Researcher: The target is the Rap1a immunity protein domain-containing protein from an unclassified Marinobacterium.

Target sequence: MRFTTSLRSILPILATLSIFVTPSASAEKTNYTFISGQEVFDALSQESWIVQGYLLGVTDALKHNEDPTLCFEIPLQPDADRVMQSAFLDYWASEEIPNSGVEAITTMMLSKFPCTSKVENN

Starting minibinder: MTMKENLKIFLKDFAADLKNLEERVKTEGLDDETIKRKASFIIGYNGAKFEFAIEQYFREKAAQ

This is the structural model for those sequences.
């Protein structure tokens, strides 16, 4: 039995492809993204504890934003994080998910948990 | 606030949350699954808040 043919033929095929690094095209002016919207969806579907924390951390940070157009209410109940997780999954189940996880969470919170309307003129 | 100061605040807050969890492990005898769950939540929560600190820093720089 002779192994002379297969070993010598295979090894030289190693690459010449990896010299070229082209990250520059993808680095342009997209929103800063820590986790994609699809990654948030997939992780919450699998009950990821890290992403459950992320969901709450994003909503806390948004709540302290001074932008009056970002008005939503975090549910006032012991299982608020689970309610928001279910709402996220329901909202995006049949929609095109934004590329940004922060945008996906923001859009869902504004739609599913809007502030109680303030009637400025009675 | 500089990015250096933002990093210091993040490290302080993250370490404080983890230190608090460590004290609870010592005093309450938490099991491994509970420790994993709480630590994982702390990582995600503080990661999100640091992400917002980074975004706010660059937004303020662009406005100058």

Modeller: Every structure and binding outcome here comes from computation, not from measurement.

Researcher: Round one combines S40V and G44M in the binder's second helix. Ser40 rests against the target's Trp49 and Ile50, while Gly44 just grazes its Ile50, Gly53 and Tyr54. What happens?

Modeller: Predicted binding is sharply reduced, and no reliable bound arrangement emerges. Both substitutions add bulk where the partners lie close, so crowding is plausible, though either could be responsible.

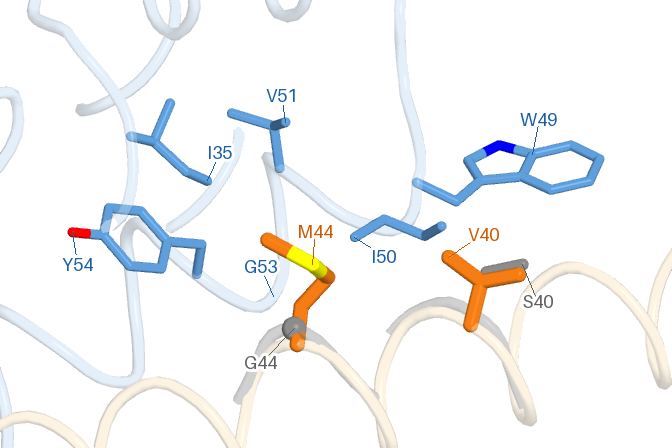
S40V and G44M overlaid on the parent's pose near target Trp49, Ile50, Gly53 and Tyr54, with old side chains gray, new ones orange and target residues blue. In every panel, a dashed line is a polar contact in that particular model; the description keeps to bonds found in a majority of the models.

Researcher: What about E33Y? Earlier in the same helix, binder Glu33 lies against the target's Trp49.

Modeller: Predicted binding is essentially unchanged. The tyrosine also meets Trp49, but an aromatic partner here apparently offers nothing extra. The parent sequence stays.

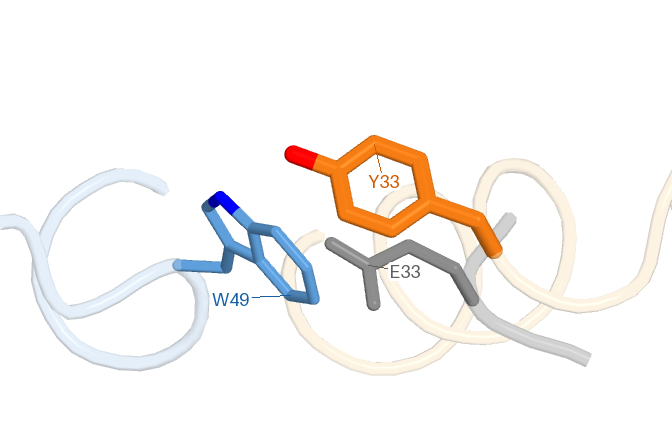
E33Y beside target Trp49.

Researcher: Next come F50L and F52V. Binder Phe50 has no lasting target contact, whereas Phe52 sits on the target's Val58, Ala61, Leu62 and Val102.

Modeller: The pair outperforms the parent sequence in silico, and both are carried forward. Leu50 stays clear of the target. Val52 keeps Val58, Ala61 and Val102 but loses Leu62, and binder Glu51 now reaches Val102. A compact hydrophobic group may let the helix settle better on this nonpolar patch, although the two effects cannot be separated.

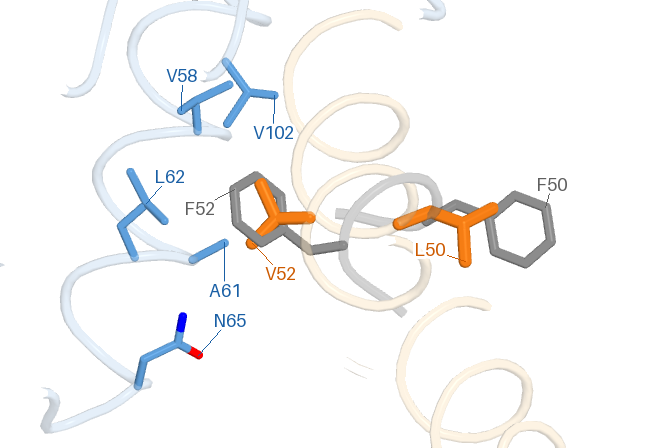
F50L and F52V, with target Val58, Ala61, Leu62 and Val102.

Researcher: And S40E with A48K? Binder Ser40 touches the target's Trp49 and Ile50, and Ala48 nestles against its Tyr54, Gly57 and Val58.

Modeller: These are predicted to weaken binding severely, leaving no trustworthy pose. Each puts a longer, charged side chain into a close, largely nonpolar contact. Either could clash or bury a charge without a partner.

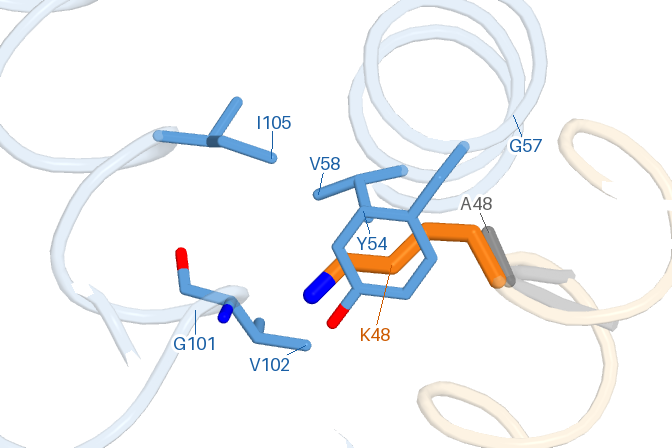
A48K overlaid on the parent's pose, near target Tyr54, Gly57, Val58 and Val102.

Researcher: F58Q lies toward the end of the binder's second helix, where Phe58 makes no consistent contact with the target. How does it fare?

Modeller: Predicted binding is improved, so Gln58 joins the parent sequence. It only brushes the target's Tyr32, too little to explain the gain. A polar residue may simply suit the edge of the interface better.

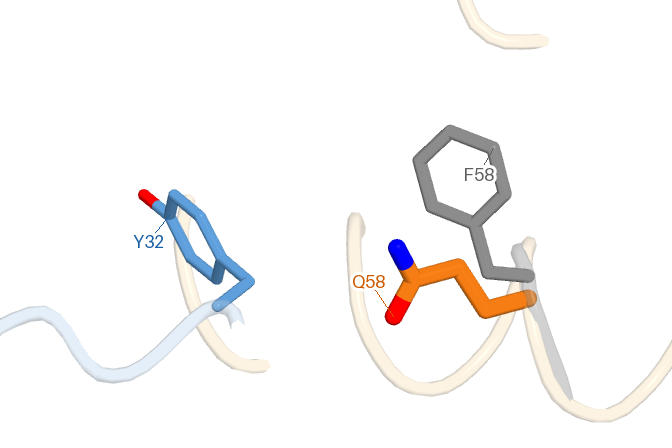
F58Q near target Tyr32, with the earlier binder overlaid on the new pose.

Researcher: Now Y45F with I54Y. Binder Tyr45 lies across the target's Gly53, Leu56, Gly57 and Asp60, hydrogen bonding to Asp60. Binder Ile54 touches target Tyr32.

Modeller: This variant underperforms badly in silico. Phe45 keeps the same neighbours but has no hydroxyl to donate to Asp60, and binder Tyr54 makes no stable target contact. The lost hydrogen bond is an attractive explanation, but this round cannot isolate it.

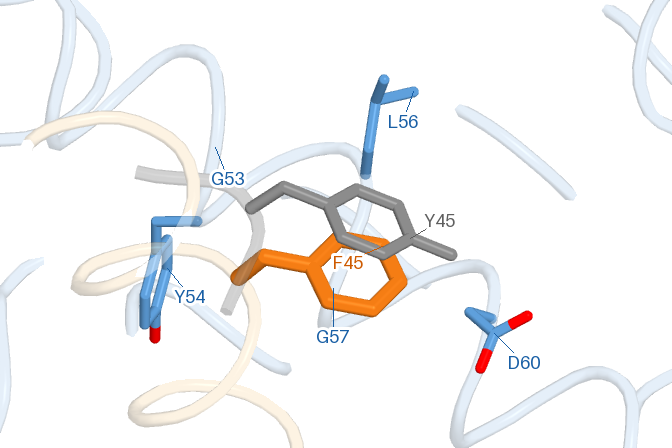
Y45F with target Gly53, Leu56, Gly57 and Asp60.

Researcher: What does I54E do alone, at that binder position beside the target's Tyr32?

Modeller: It leaves predicted binding about level, and Ile54 is retained. The glutamate still leans on Tyr32, which suggests that this contact does not need a hydrophobic residue.

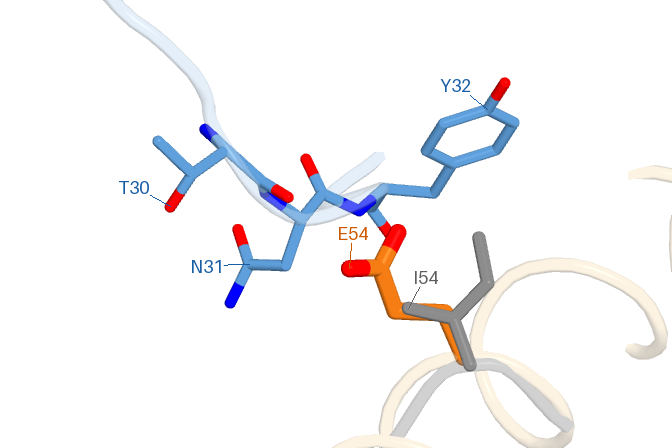
I54E near target Thr30, Asn31 and Tyr32.

Researcher: Then I54N with E60I? Binder Ile54 touches target Tyr32, and binder Glu60 sits near the like charge of target Glu66.

Modeller: There is no appreciable change in predicted binding, and neither is kept. Neither new residue holds a target contact. Unless the effects cancel, both the Tyr32 contact and the charge repulsion matter little. That points more suspicion at Y45F in round six.

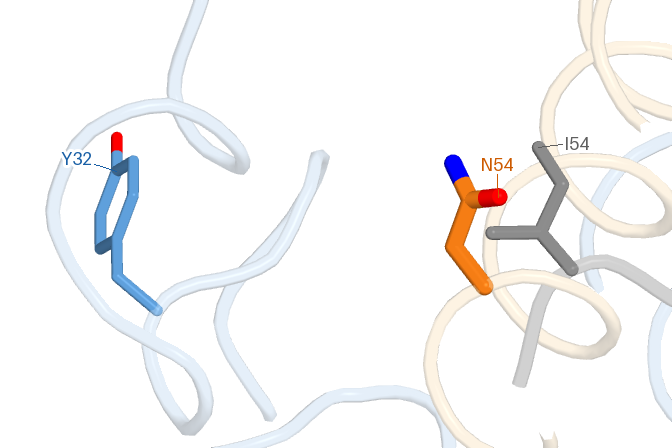
I54N beside target Tyr32.

Researcher: R59K changes a residue late in the binder's second helix, one with no persistent target contact.

Modeller: Predicted binding holds steady, so the parent sequence stands. Lysine preserves the positive charge and likewise stays off the target, which probably leaves the interface undisturbed.

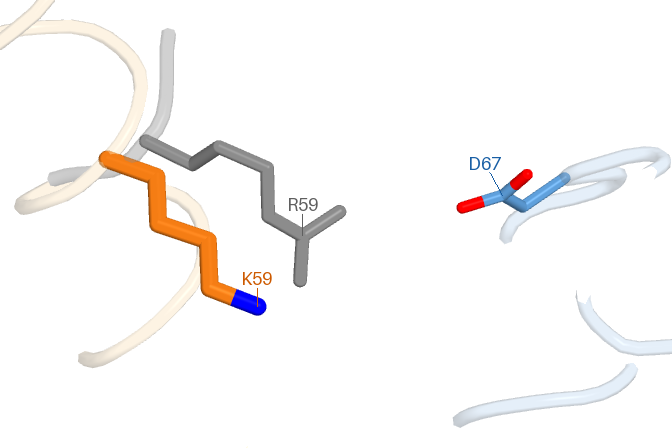
R59K with target Asp67.

Researcher: How about R24K and F41Y? Arg24, in the binder's first helix, does not engage the target. Phe41 covers the target's Gln52, Gly53 and Leu56.

Modeller: The variant performs much like the parent sequence in silico and is not adopted. Lys24 remains out of contact, and Tyr41 covers the same residues as phenylalanine. The ring seems to do the work, with the hydroxyl merely tolerated.

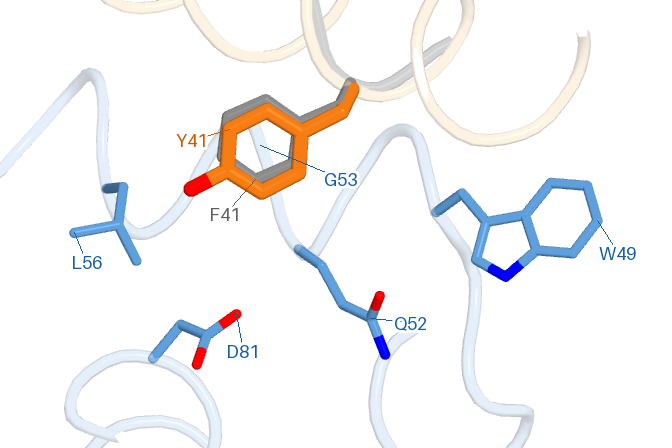
F41Y with target Trp49, Gln52, Gly53 and Leu56.

Researcher: Y45K replaces the binder tyrosine that spans the target's Gly53, Leu56 and Gly57 and hydrogen bonds to its Asp60. What follows?

Modeller: A large drop in predicted binding. Lys45 retains only Gly53, with which it also makes a backbone hydrogen bond. Binder Lys49 forms a salt bridge with Asp60, but that does not compensate. Glycines leave a helix surface open for a flat ring to lie on, and a flexible lysine probably covers it poorly.

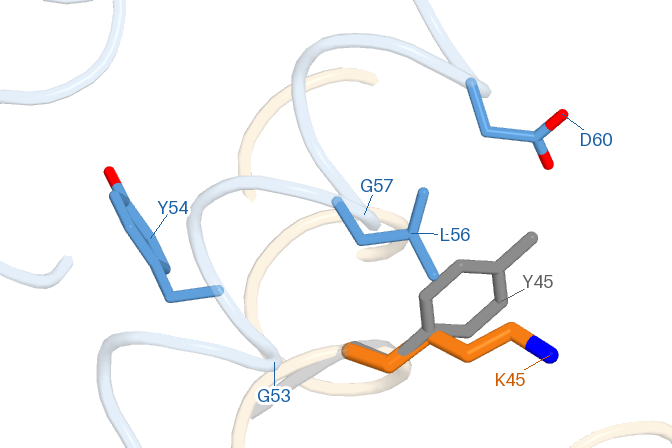
Y45K with target Gly53, Leu56, Gly57 and Asp60.

Researcher: And Y45T together with R37F? Binder Tyr45 has those same contacts, and Arg37 lies along the target's Trp49.

Modeller: Together they are predicted to weaken binding greatly. Phe37 still meets Trp49. Thr45 touches Gly53 and Gly57, with a backbone hydrogen bond to Gly53, but loses Leu56 and Asp60. The salt bridge from binder Lys49 to Asp60 reappears. R37F may contribute, yet the variants at position 45 all fit a need for both ring and hydroxyl.

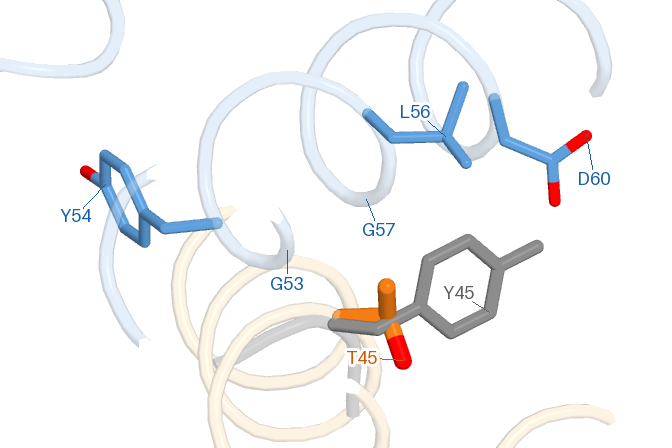
Y45T with target Gly53, Leu56, Gly57 and Asp60.

Researcher: What of V52N? Binder Val52 sits among the target's Val58, Ala61 and Val102.

Modeller: It underperforms by a wide margin in silico, and the binder has no dependable placement. Asparagine is close to valine in size, so polarity is the likely cause. Its amide would give up water for a patch whose side chains offer no hydrogen bonds.

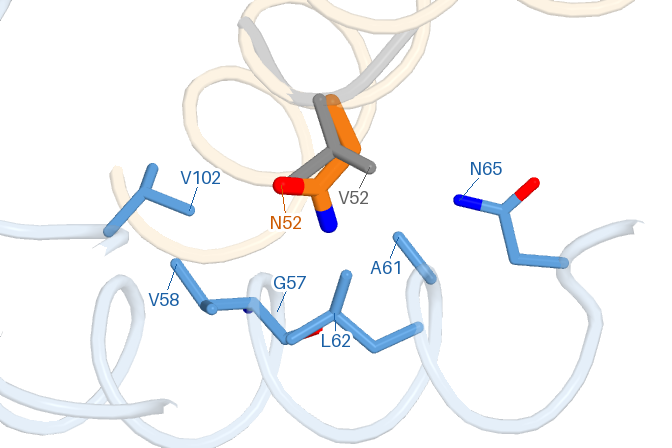
V52N overlaid on the parent's pose, near target Val58, Ala61, Leu62 and Val102.

Researcher: Consider A48M, where the binder's alanine faces the target's Tyr54, Gly57 and Val58.

Modeller: Predicted binding falls steeply, again without a credible complex. Methionine is uncharged and hydrophobic, so size looks like the problem. The helices seem too close here for a long side chain, which would also fit the result with A48K.

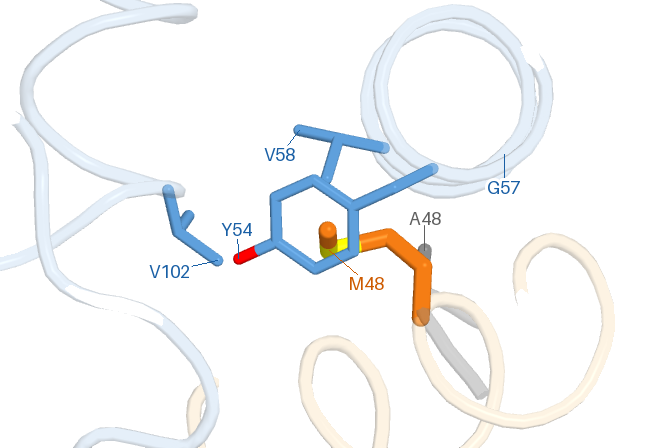
A48M overlaid on the parent's pose, near target Tyr54, Gly57 and Val58.

Researcher: And F41M, replacing the binder ring that covers the target's Gln52, Gly53 and Leu56?

Modeller: That is predicted to weaken binding. Met41 keeps Gln52 and Gly53 and picks up Trp49, but lets go of Leu56. Binder Tyr45 adds a backbone hydrogen bond to Gly53, without making up the loss. Since tyrosine is tolerated at position 41, a broad aromatic face appears to suit it better than a flexible chain.

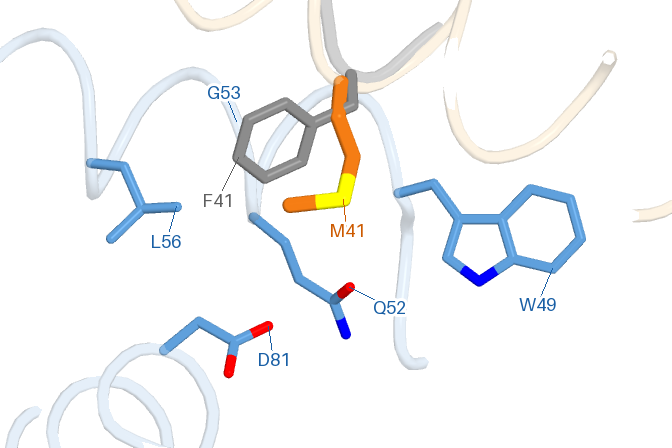
F41M with target Trp49, Gln52, Gly53 and Leu56.

Researcher: K36Y changes another binder residue that rests on the target's Trp49. What is the result?

Modeller: Predicted binding is reduced, so Lys36 stays. The tyrosine still touches Trp49, and the contacts alone do not account for the decline.

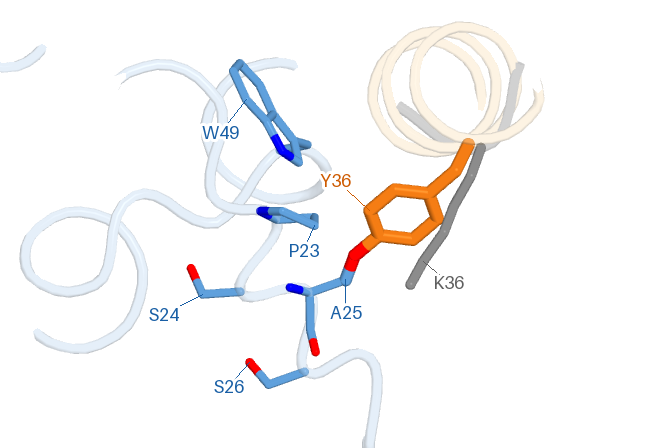
K36Y near target Trp49 and Pro23 to Ser26, with the earlier binder overlaid on the new pose.

Researcher: Now A48G with V52F. Binder Ala48 meets the target's Tyr54, Gly57 and Val58, and Val52 meets its Val58, Ala61 and Val102.

Modeller: The combination underperforms the parent sequence in silico. The binder shifts, with Gly48 only skimming the alanine's neighbours. Phe52 moves onto Ala61, Leu62 and Asn65, leaving Val58 and Val102. New hydrogen bonds join the backbones of binder Gly44 and target Tyr54, and link binder Glu55 to target Ser100. The larger ring may displace the helix, but either substitution could cause the loss.

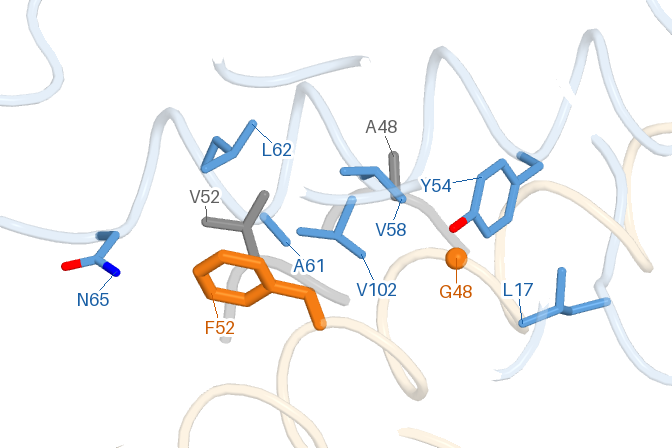
A48G and V52F with target Tyr54, Val58, Ala61, Leu62, Asn65 and Val102.

Researcher: What if V52F comes with K36W? Binder Val52 contacts the target's Val58, Ala61 and Val102, and Lys36 contacts its Trp49.

Modeller: Predicted binding is greatly reduced. Trp36 hardly reaches Trp49. Phe52 keeps the valine's neighbours and adds Leu62, but binder Glu51 and Glu55 both lose Val102. The ring may prop this end of the helix away from the target. The tryptophan could share the blame, given the result with K36Y.

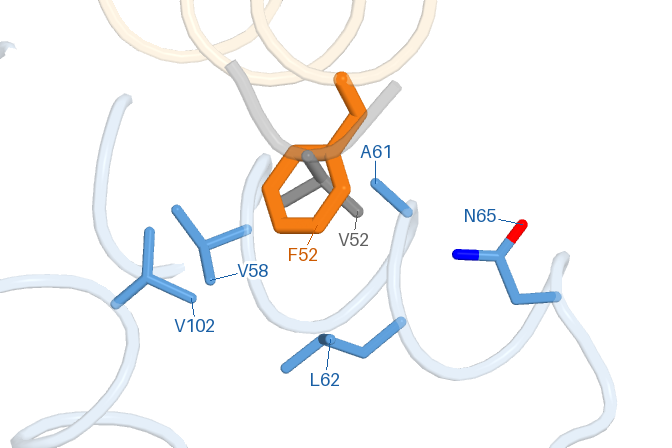
V52F with target Val58, Ala61, Leu62 and Val102.

Researcher: And K12R with A48G? Lys12, in the binder's first helix, has no regular target contact. Ala48 sits against the target's Tyr54, Gly57 and Val58.

Modeller: These are predicted to strengthen binding, and both are kept. Arg12 stays out of contact, and Gly48 touches the alanine's neighbours only lightly. Binder Gly44 gains a backbone hydrogen bond with target Tyr54, Leu50 reaches target Phe34, and Val52 reaches target Leu62. Removing the methyl group may let the helices draw closer, though K12R cannot be ruled out. The contrast with round seventeen suggests that Gly48 works better beside a compact residue at position 52.

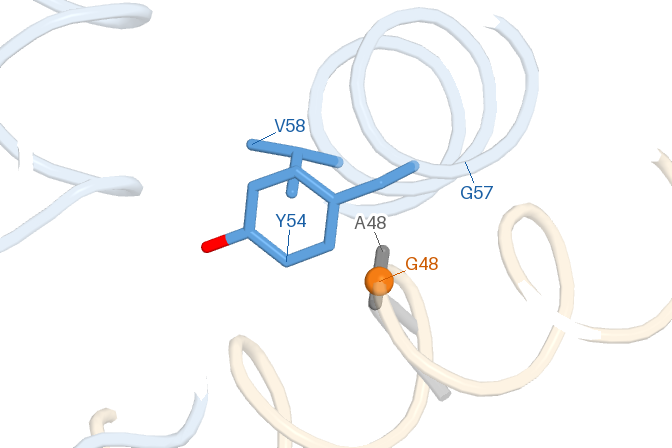
A48G with target Tyr54, Gly57 and Val58.

Researcher: Which design comes out best overall?

Modeller: The one carrying K12R, A48G, F50L, F52V and F58Q. It far outperforms the starting design in silico, with a confidently modelled interface.

Final minibinder: MTMKENLKIFLRDFAADLKNLEERVKTEGLDDETIKRKASFIIGYNGGKLEVAIEQYQREKAAQ

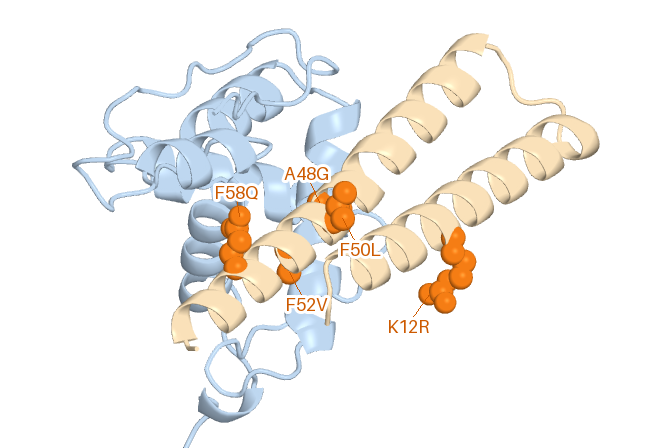
The whole final complex, with the target pale blue, the binder pale orange and side chains that differ from the start shown as orange spheres.

Researcher: What does this target want from a binder?

Modeller: The predictions favor a helix lying closely along the target's surface from Trp49 to Leu62, with small residues where the two meet. In the binder these are Ser40, Gly44 and glycine or alanine at 48. They favor an aromatic ring at binder position 41, over target Gln52, Gly53 and Leu56, and tyrosine at 45, covering the target's glycines and hydrogen bonding to Asp60. Binder position 52 does best with a compact hydrophobic residue such as valine, facing target Val58, Ala61, Leu62 and Val102. Binder Glu51 hydrogen bonds to target Tyr54 and the backbone of Phe34, although no round tests its importance.

The edges look more forgiving, with binder positions 33, 54 and 59 accepting changes and glutamine favored over phenylalanine at 58. The predictions argue against long side chains at binder position 48, added bulk at 40 and 44 together, a polar residue or probably a large ring at 52, and an aromatic in place of Lys36. They also argue against giving up Tyr45, even when a nearby salt bridge forms instead.